# Mutating a nanobody against the nitrite reductase small subunit

Our target was the nitrite reductase (NADH) small subunit from Acidobacteriaceae.

Target sequence: MSHWVRLCGVKEIPEPGSVMEVEAEGVAICLANVNGRLAALDNWCPHRRGPLGAGWIEGEAVVCPWHSWAFNTVTGIAEPPERARVDVMPVKIENDDLLVNLG

Starting nanobody, numbered sequentially rather than by an antibody scheme: QVQLVESGGGLVQAGGSLRLSCAASGFLSEDMFSGWYRQAPGKQRELVAAIIFKGKYHYADFVKGRFTISRGNAKNTVYLQMNSLSVEDTAVYYCATYSTGDDSDWGAMYWGQGTQVTVSS

Computed backbone of the complex, before any changes:
Amino acid sequence: MSHWVRLCGVKEIPEPGSVMEVEAEGVAICLANVNGRLAALDNWCPHRRGPLGAGWIEGEAVVCPWHSWAFNTVTGIAEPPERARVDVMPVKIENDDLLVNLG
Amino acid sequence: QVQLVESGGGLVQAGGSLRLSCAASGFLSEDMFSGWYRQAPGKQRELVAAIIFKGKYHYADFVKGRFTISRGNAKNTVYLQMNSLSVEDTAVYYCATYSTGDDSDWGAMYWGQGTQVTVSS
């Protein structure tokens, strides 16, 4: 079953090329604007729990600011040589709100 | 516990320069993240520049070569040299680091209180 919750208002979305930290129902989320495409990832890098939402974007990946582990925003898979993954959650815009599916 | 204090902000004309300083009261190792972030009114905080693990550097695209992050010789200071400032650079600037020391706050990100930069046209 889907579980769509409000993540933020559309005016609070990061600028293209930027990331931010957001929270929904106690879940910390990295919200990334990848050249106009919004992606929502688990905020916590599996390496040492660095905050992805305090990092930056390189290409299609979010880069953790602590040790530069990079995670693809479509698949959540870390770029080589790292072997790790973070959850990627579906998003959609309804009215003036960005929603995330926590289901 | 690390305390960070930013200084060097102020009012400057467009095209001008400022040098921001971040002084740390605790341990700063060469391997620790050191970064500058900014937040303008009504906007989200955004990364400006960082020195990351293994001494690599990152700058946000909007910097466009105008800013330089560096460490001071004392190894407890981080600078942001800001040149060719424009009105869009007006924001509160924050220094940030994380700790990997022997404290119970291992892995925590530390933030300063911020220093205001105002660019007038």

Every structure and every effect on binding described here was computed, and none was measured in a laboratory.

## Trial 1: F33Y/F53G/Y57T/Y98Q

We began with four aromatic binder residues. Phe33 lay against the target's Pro65, Phe53 against its His67 and Tyr98 against its Trp66, while Tyr57 had no steady partner. Introducing F33Y/F53G/Y57T/Y98Q decreased the predicted affinity. The variant could not be placed reliably on the target. Removing two contacting rings may have hurt, but no single mutation could be blamed.

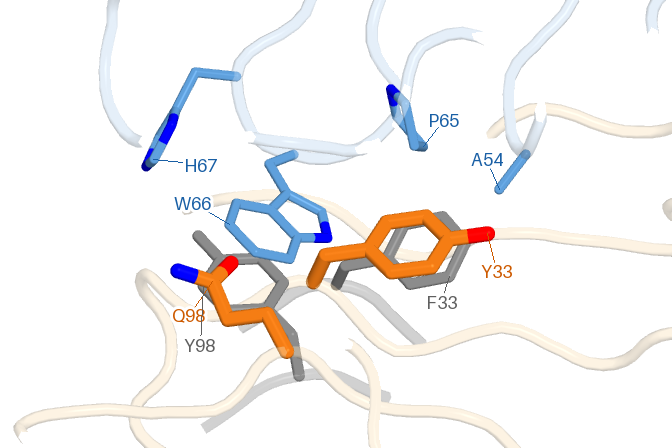
F33Y and Y98Q, with old side chains in gray, new ones in orange, and target residues Ala54, Pro65, Trp66 and His67 in blue. Only one of the repeated predictions is pictured each time, with dashes for its possible hydrogen bonds; the text counts only contacts that most of the models share.

## Trial 2: F53L/Y98I/A108W/M109Y

Here the binder's Phe53 and Tyr98 became aliphatic, while rings replaced Ala108, which grazed target Trp66, and Met109, which grazed target Pro51, Ala54 and Trp66. Following F53L/Y98I/A108W/M109Y, the binder was expected to bind less tightly. Its position was uncertain, so contacts offered no explanation.

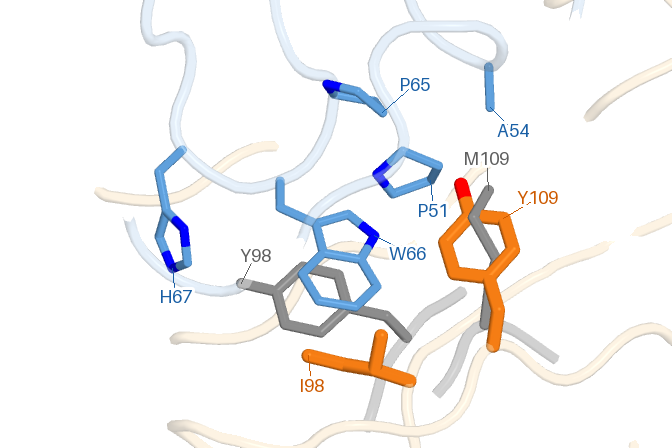
M109Y and Y98I beside target Pro51, Ala54, Pro65, Trp66 and His67.

## Trial 3: F33W/F53L/H58Y/M109W

Next, F33W/F53L/H58Y/M109W took away the binder's ring beside target His67 and enlarged three other residues, including His58, which rested on target Trp56. The prediction was a regression from the working design. No dependable arrangement emerged, though the larger side chains may have crowded the interface.

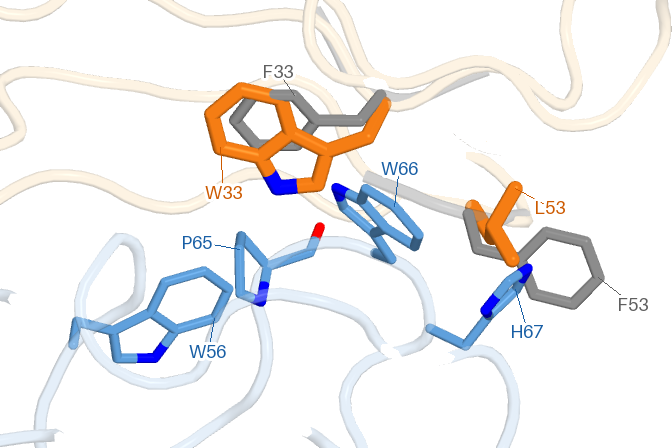
F33W and F53L, with the variant laid onto the earlier design's pose, near target Trp56, Pro65, Trp66 and His67.

## Trial 4: F53T/H58I

This pair put branched side chains in place of the binder's CDR2 rings that met target His67 and Trp56. The F53T/H58I variant lost predicted affinity and had no well-defined binding position. Perhaps those flat target side chains preferred flat partners.

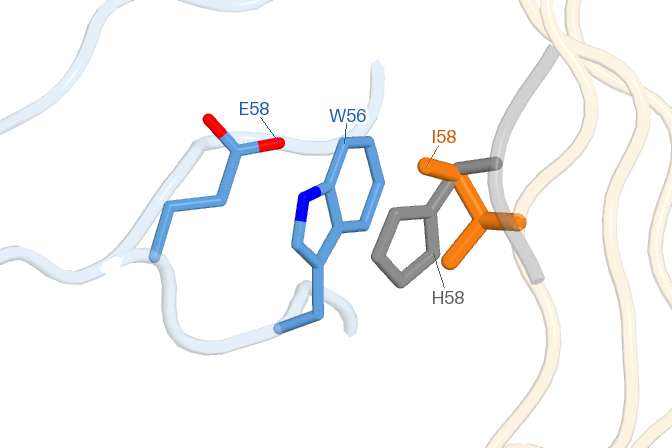
H58I beside target Trp56 and Glu58.

## Trial 5: F53T/M109L

The same threonine, replacing the ring against target His67, now came with leucine for the binder's lightly contacting Met109. F53T/M109L came out as probably looser than the working design in the prediction, again without a trustworthy placement. Every trial so far had removed Phe53, which suggested that its ring mattered, although it had never changed alone.

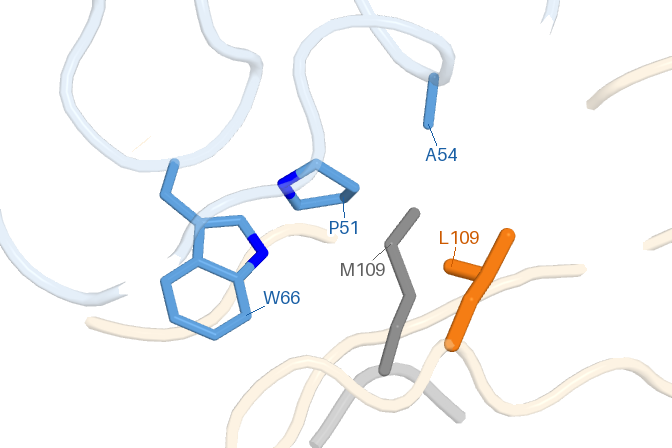
M109L beside target Pro51, Ala54 and Trp66.

## Trial 6: H58Y/G107F

Still on the starting binder, tyrosine replaced His58 against target Trp56, and phenylalanine replaced Gly107, which brushed target Trp66. Introducing H58Y/G107F lowered the computed affinity. The complex was too uncertain to show which ring, if either alone, was responsible.

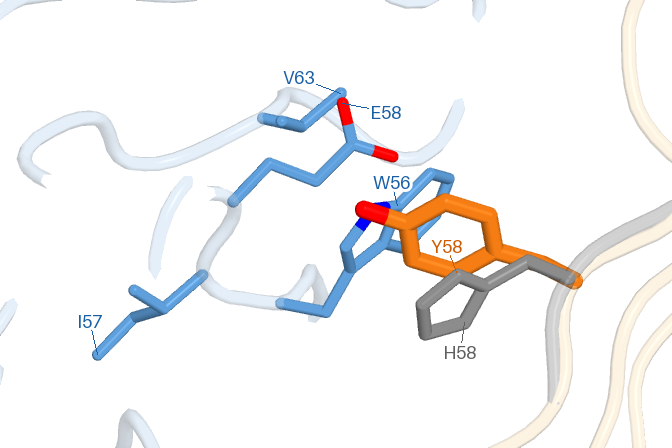
H58Y, with the variant laid onto the earlier design's pose, near target Trp56, Ile57, Glu58 and Val63.

## Trial 7: G107E

What about a charge at that same CDR3 glycine, on the edge of target Trp66? Following G107E, the binder was predicted to bind more tightly, and it became the working design. Glu107 formed a salt bridge with target Arg48, and the binder's Tyr98 gained packing against target His67. The likely reason was that glutamate carried a negative charge out to an arginine that glycine could not engage.

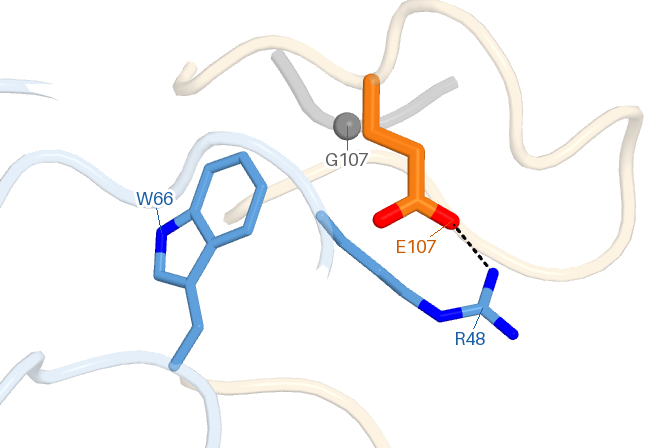
G107E beside target Arg48 and Trp66.

## Trial 8: K56R

The binder's Lys56, in CDR2, had no consistent contact with the target. For K56R, the computed verdict was essentially no change from the working design, so lysine stayed. The arginine only skimmed target Ser68, apparently too lightly to matter.

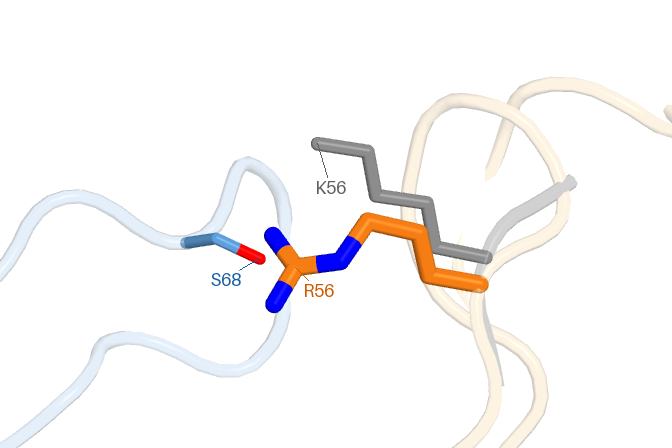
K56R beside target Ser68.

## Trial 9: Y98G

Then came removal of a whole CDR3 side chain. Binder Tyr98 lay against target Trp66 and His67 and hydrogen-bonded to the latter. The Y98G variant kept about the same predicted affinity and was not adopted. Gly98 hardly reached Trp66, but the binder's Thr100 now met His67, which may have offset the loss.

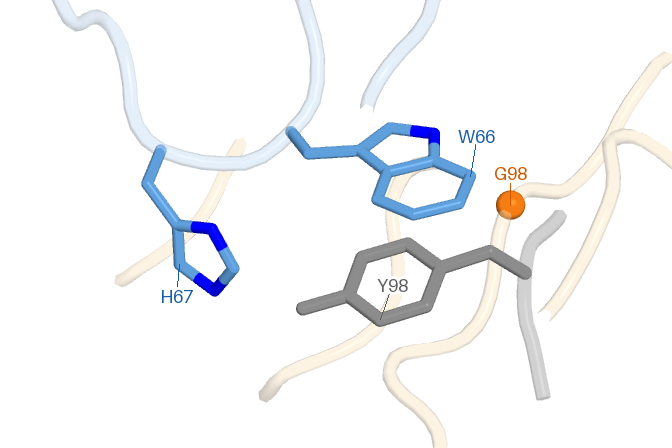
Y98G beside target Trp66 and His67.

## Trial 10: F33I

In CDR1 of the working design, Phe33 sat against both Pro65 and Trp66 of the target. F33I was flagged as probably far looser in the prediction, and the binder no longer had a convincing placement. Isoleucine is also hydrophobic, so shape seemed to count: a flat ring can lie against proline and tryptophan as a branched chain cannot.

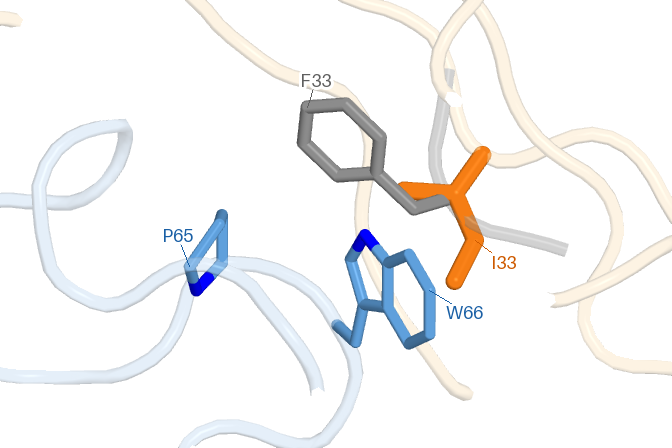
F33I beside target Pro65 and Trp66.

## Trial 11: F33Y/S104Y/E107D/M109V

This trial added a hydroxyl to binder Phe33, enlarged the noncontacting Ser104, and shortened both Glu107, the partner of target Arg48, and Met109, by now resting on target Pro51 and Trp66. Introducing F33Y/S104Y/E107D/M109V sharply decreased the modelled affinity. No new contacts could be trusted. Disturbing three contacting positions at once may simply have been too much.

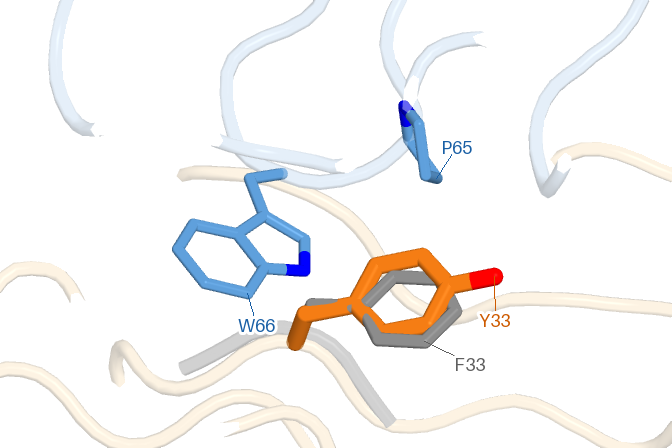
F33Y, with the variant laid onto the earlier design's pose, near target Pro65 and Trp66.

## Trial 12: M32Y/I52Q

The binder's Met32, in CDR1, had no steady partner, while its Ile52, in CDR2, leaned on target Trp56. Following M32Y/I52Q, the binder was expected to bind far more tightly, and both mutations entered the working design.

Gln52 hydrogen-bonded to the target's Pro65 backbone and to its Ser68, and nestled against its Pro65 and Trp66. Next door, binder Phe53 gained packing and a backbone-to-backbone hydrogen bond with Trp66. The binder's Gln44 also reached target Pro14, while its Tyr98 let go of His67.

An amide can both donate and accept hydrogen bonds, so glutamine plausibly fastened CDR2 to this target loop. Tyr32 made no steady contact, but an indirect contribution could not be excluded.

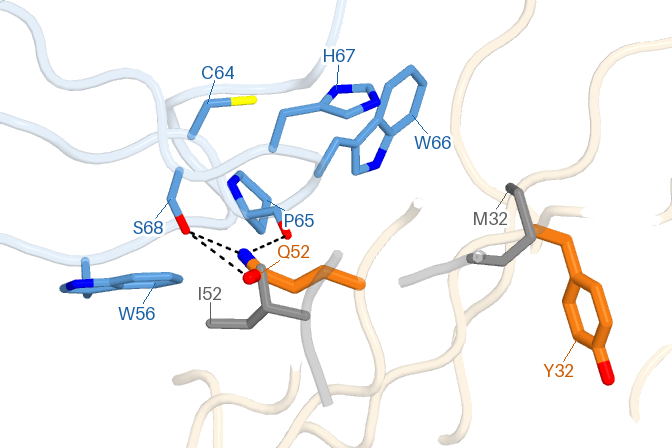
I52Q and M32Y with target Trp56 and Cys64 through Ser68.

## Trial 13: S34M/K56R

Neither Ser34, in the binder's CDR1, nor its Lys56 touched the target consistently. The S34M/K56R variant lost predicted affinity and was set aside. Yet Arg56 made a salt bridge with target Glu58 and a hydrogen bond to target Ser68, and binder Asp31 and Tyr98 picked up target His67.

Met34 found no steady partner, however, while binder Gln52 lost its packing on the target loop and Gln44 left Pro14. Those losses may have outweighed the new bonds.

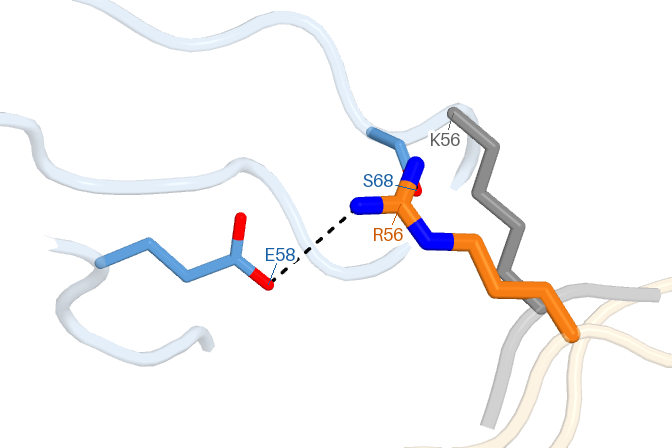
K56R, with the old binder laid onto the new pose, near target Glu58 and Ser68.

## Trial 14: K56R/Y98G/S99A/A108K

Two familiar mutations returned with two more in CDR3. Of the four old binder residues, only Tyr98 had a steady contact, with target Trp66. K56R/Y98G/S99A/A108K was predicted to be probably tighter than the working design, and replaced it.

Arg56 just grazed target Ser68, Gly98 and Lys108 grazed Trp66, and Ala99 had no regular partner. The gains appeared at binder Glu107, which renewed its salt bridge with target Arg48 and settled against Trp66. Perhaps CDR3 had adjusted to seat it better. K56R and Y98G had each been neutral in an earlier design, so no one mutation earned the credit.

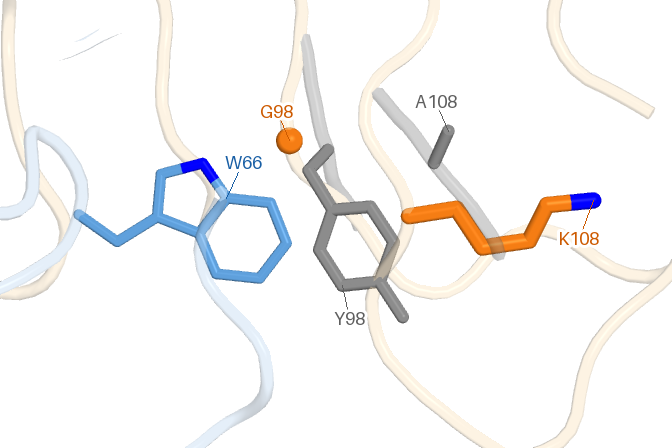
Y98G and A108K beside target Trp66.

## Trial 15: F53V/E107L

Binder Phe53 lay against target Trp66 and His67, and binder Glu107 engaged target Arg48 and Trp66. Introducing F53V/E107L decreased the predicted affinity, so the working design stood. Val53 kept both neighbours and the backbone hydrogen bond. Leu107 still touched its partners but could not form a salt bridge. Elsewhere in the binder, Gln52 gained target Trp56 and Met109 lost Trp66. The missing charge was a plausible cause, as was the missing ring.

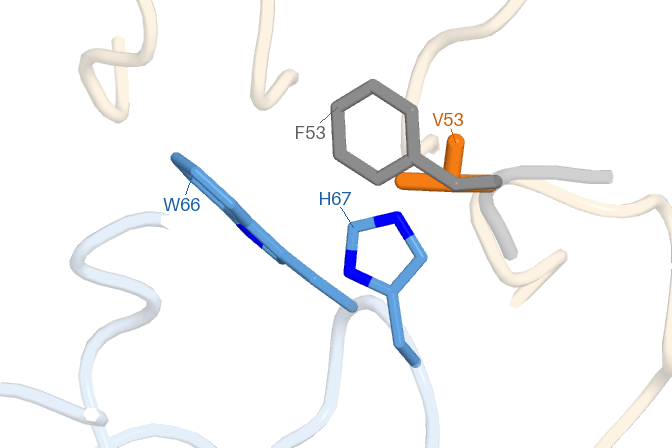
F53V beside target Trp66 and His67.

## Trial 16: H58R/W106D/E107D/K108V

In the binder, His58 rested on target Trp56, Trp106 on target Arg49, and Glu107 paired with target Arg48, while Lys108 brushed target Trp66. H58R/W106D/E107D/K108V registered as a predicted regression from the working design.

All four positions kept their partners, Arg58 added a salt bridge with target Glu58, and binder Trp111 reached target Ala54, although binder Gln52 lost its packing on Pro65. These contacts did not readily explain the result.

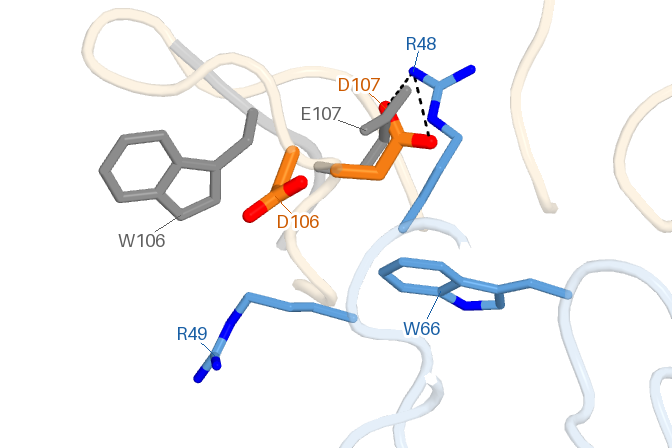
E107D and W106D beside target Arg48, Arg49 and Trp66.

## M32Y/I52Q/K56R/Y98G/S99A/G107E/A108K

The best design was therefore that of trial 14, which also carried the mutations of trials 7 and 12. Its interface was confidently modelled, and its predicted binding was far better than at the start.

Final sequence: QVQLVESGGGLVQAGGSLRLSCAASGFLSEDYFSGWYRQAPGKQRELVAAIQFKGRYHYADFVKGRFTISRGNAKNTVYLQMNSLSVEDTAVYYCATGATGDDSDWEKMYWGQGTQVTVSS

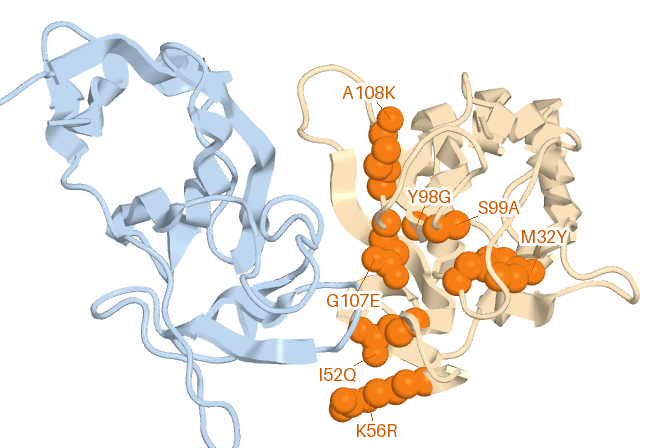
The whole final complex, with the target in pale blue, the binder in pale orange, and side chains that differ from the start as orange spheres.

## What the target wanted from a binder

Above all, the predictions favored a close fit to the target's Pro65 through Ser68. On the binder, that meant phenylalanine at 33, a hydrogen-bonding glutamine at 52, tested only alongside Tyr32, and probably an aromatic ring at 53. They also favored glutamate at binder position 107, facing target Arg48.

Around that core, binder Met109 covered target Pro51 and Trp66, and Trp106 met target Arg49. The binder's Leu47 and His58 lay against target Trp56, its Tyr37 hydrogen-bonded to the backbone of target Ala54, and its Gln44 touched target Pro14 and Met20. A ring at binder position 98 appeared dispensable.

The predictions disfavored isoleucine at binder position 33, along with every combination that replaced Phe33, Phe53, His58, Glu107 or Met109. They also warned against pursuing salt bridges for their own sake: both variants that reached target Glu58 lost some of Gln52's packing, and both were predicted to bind less tightly.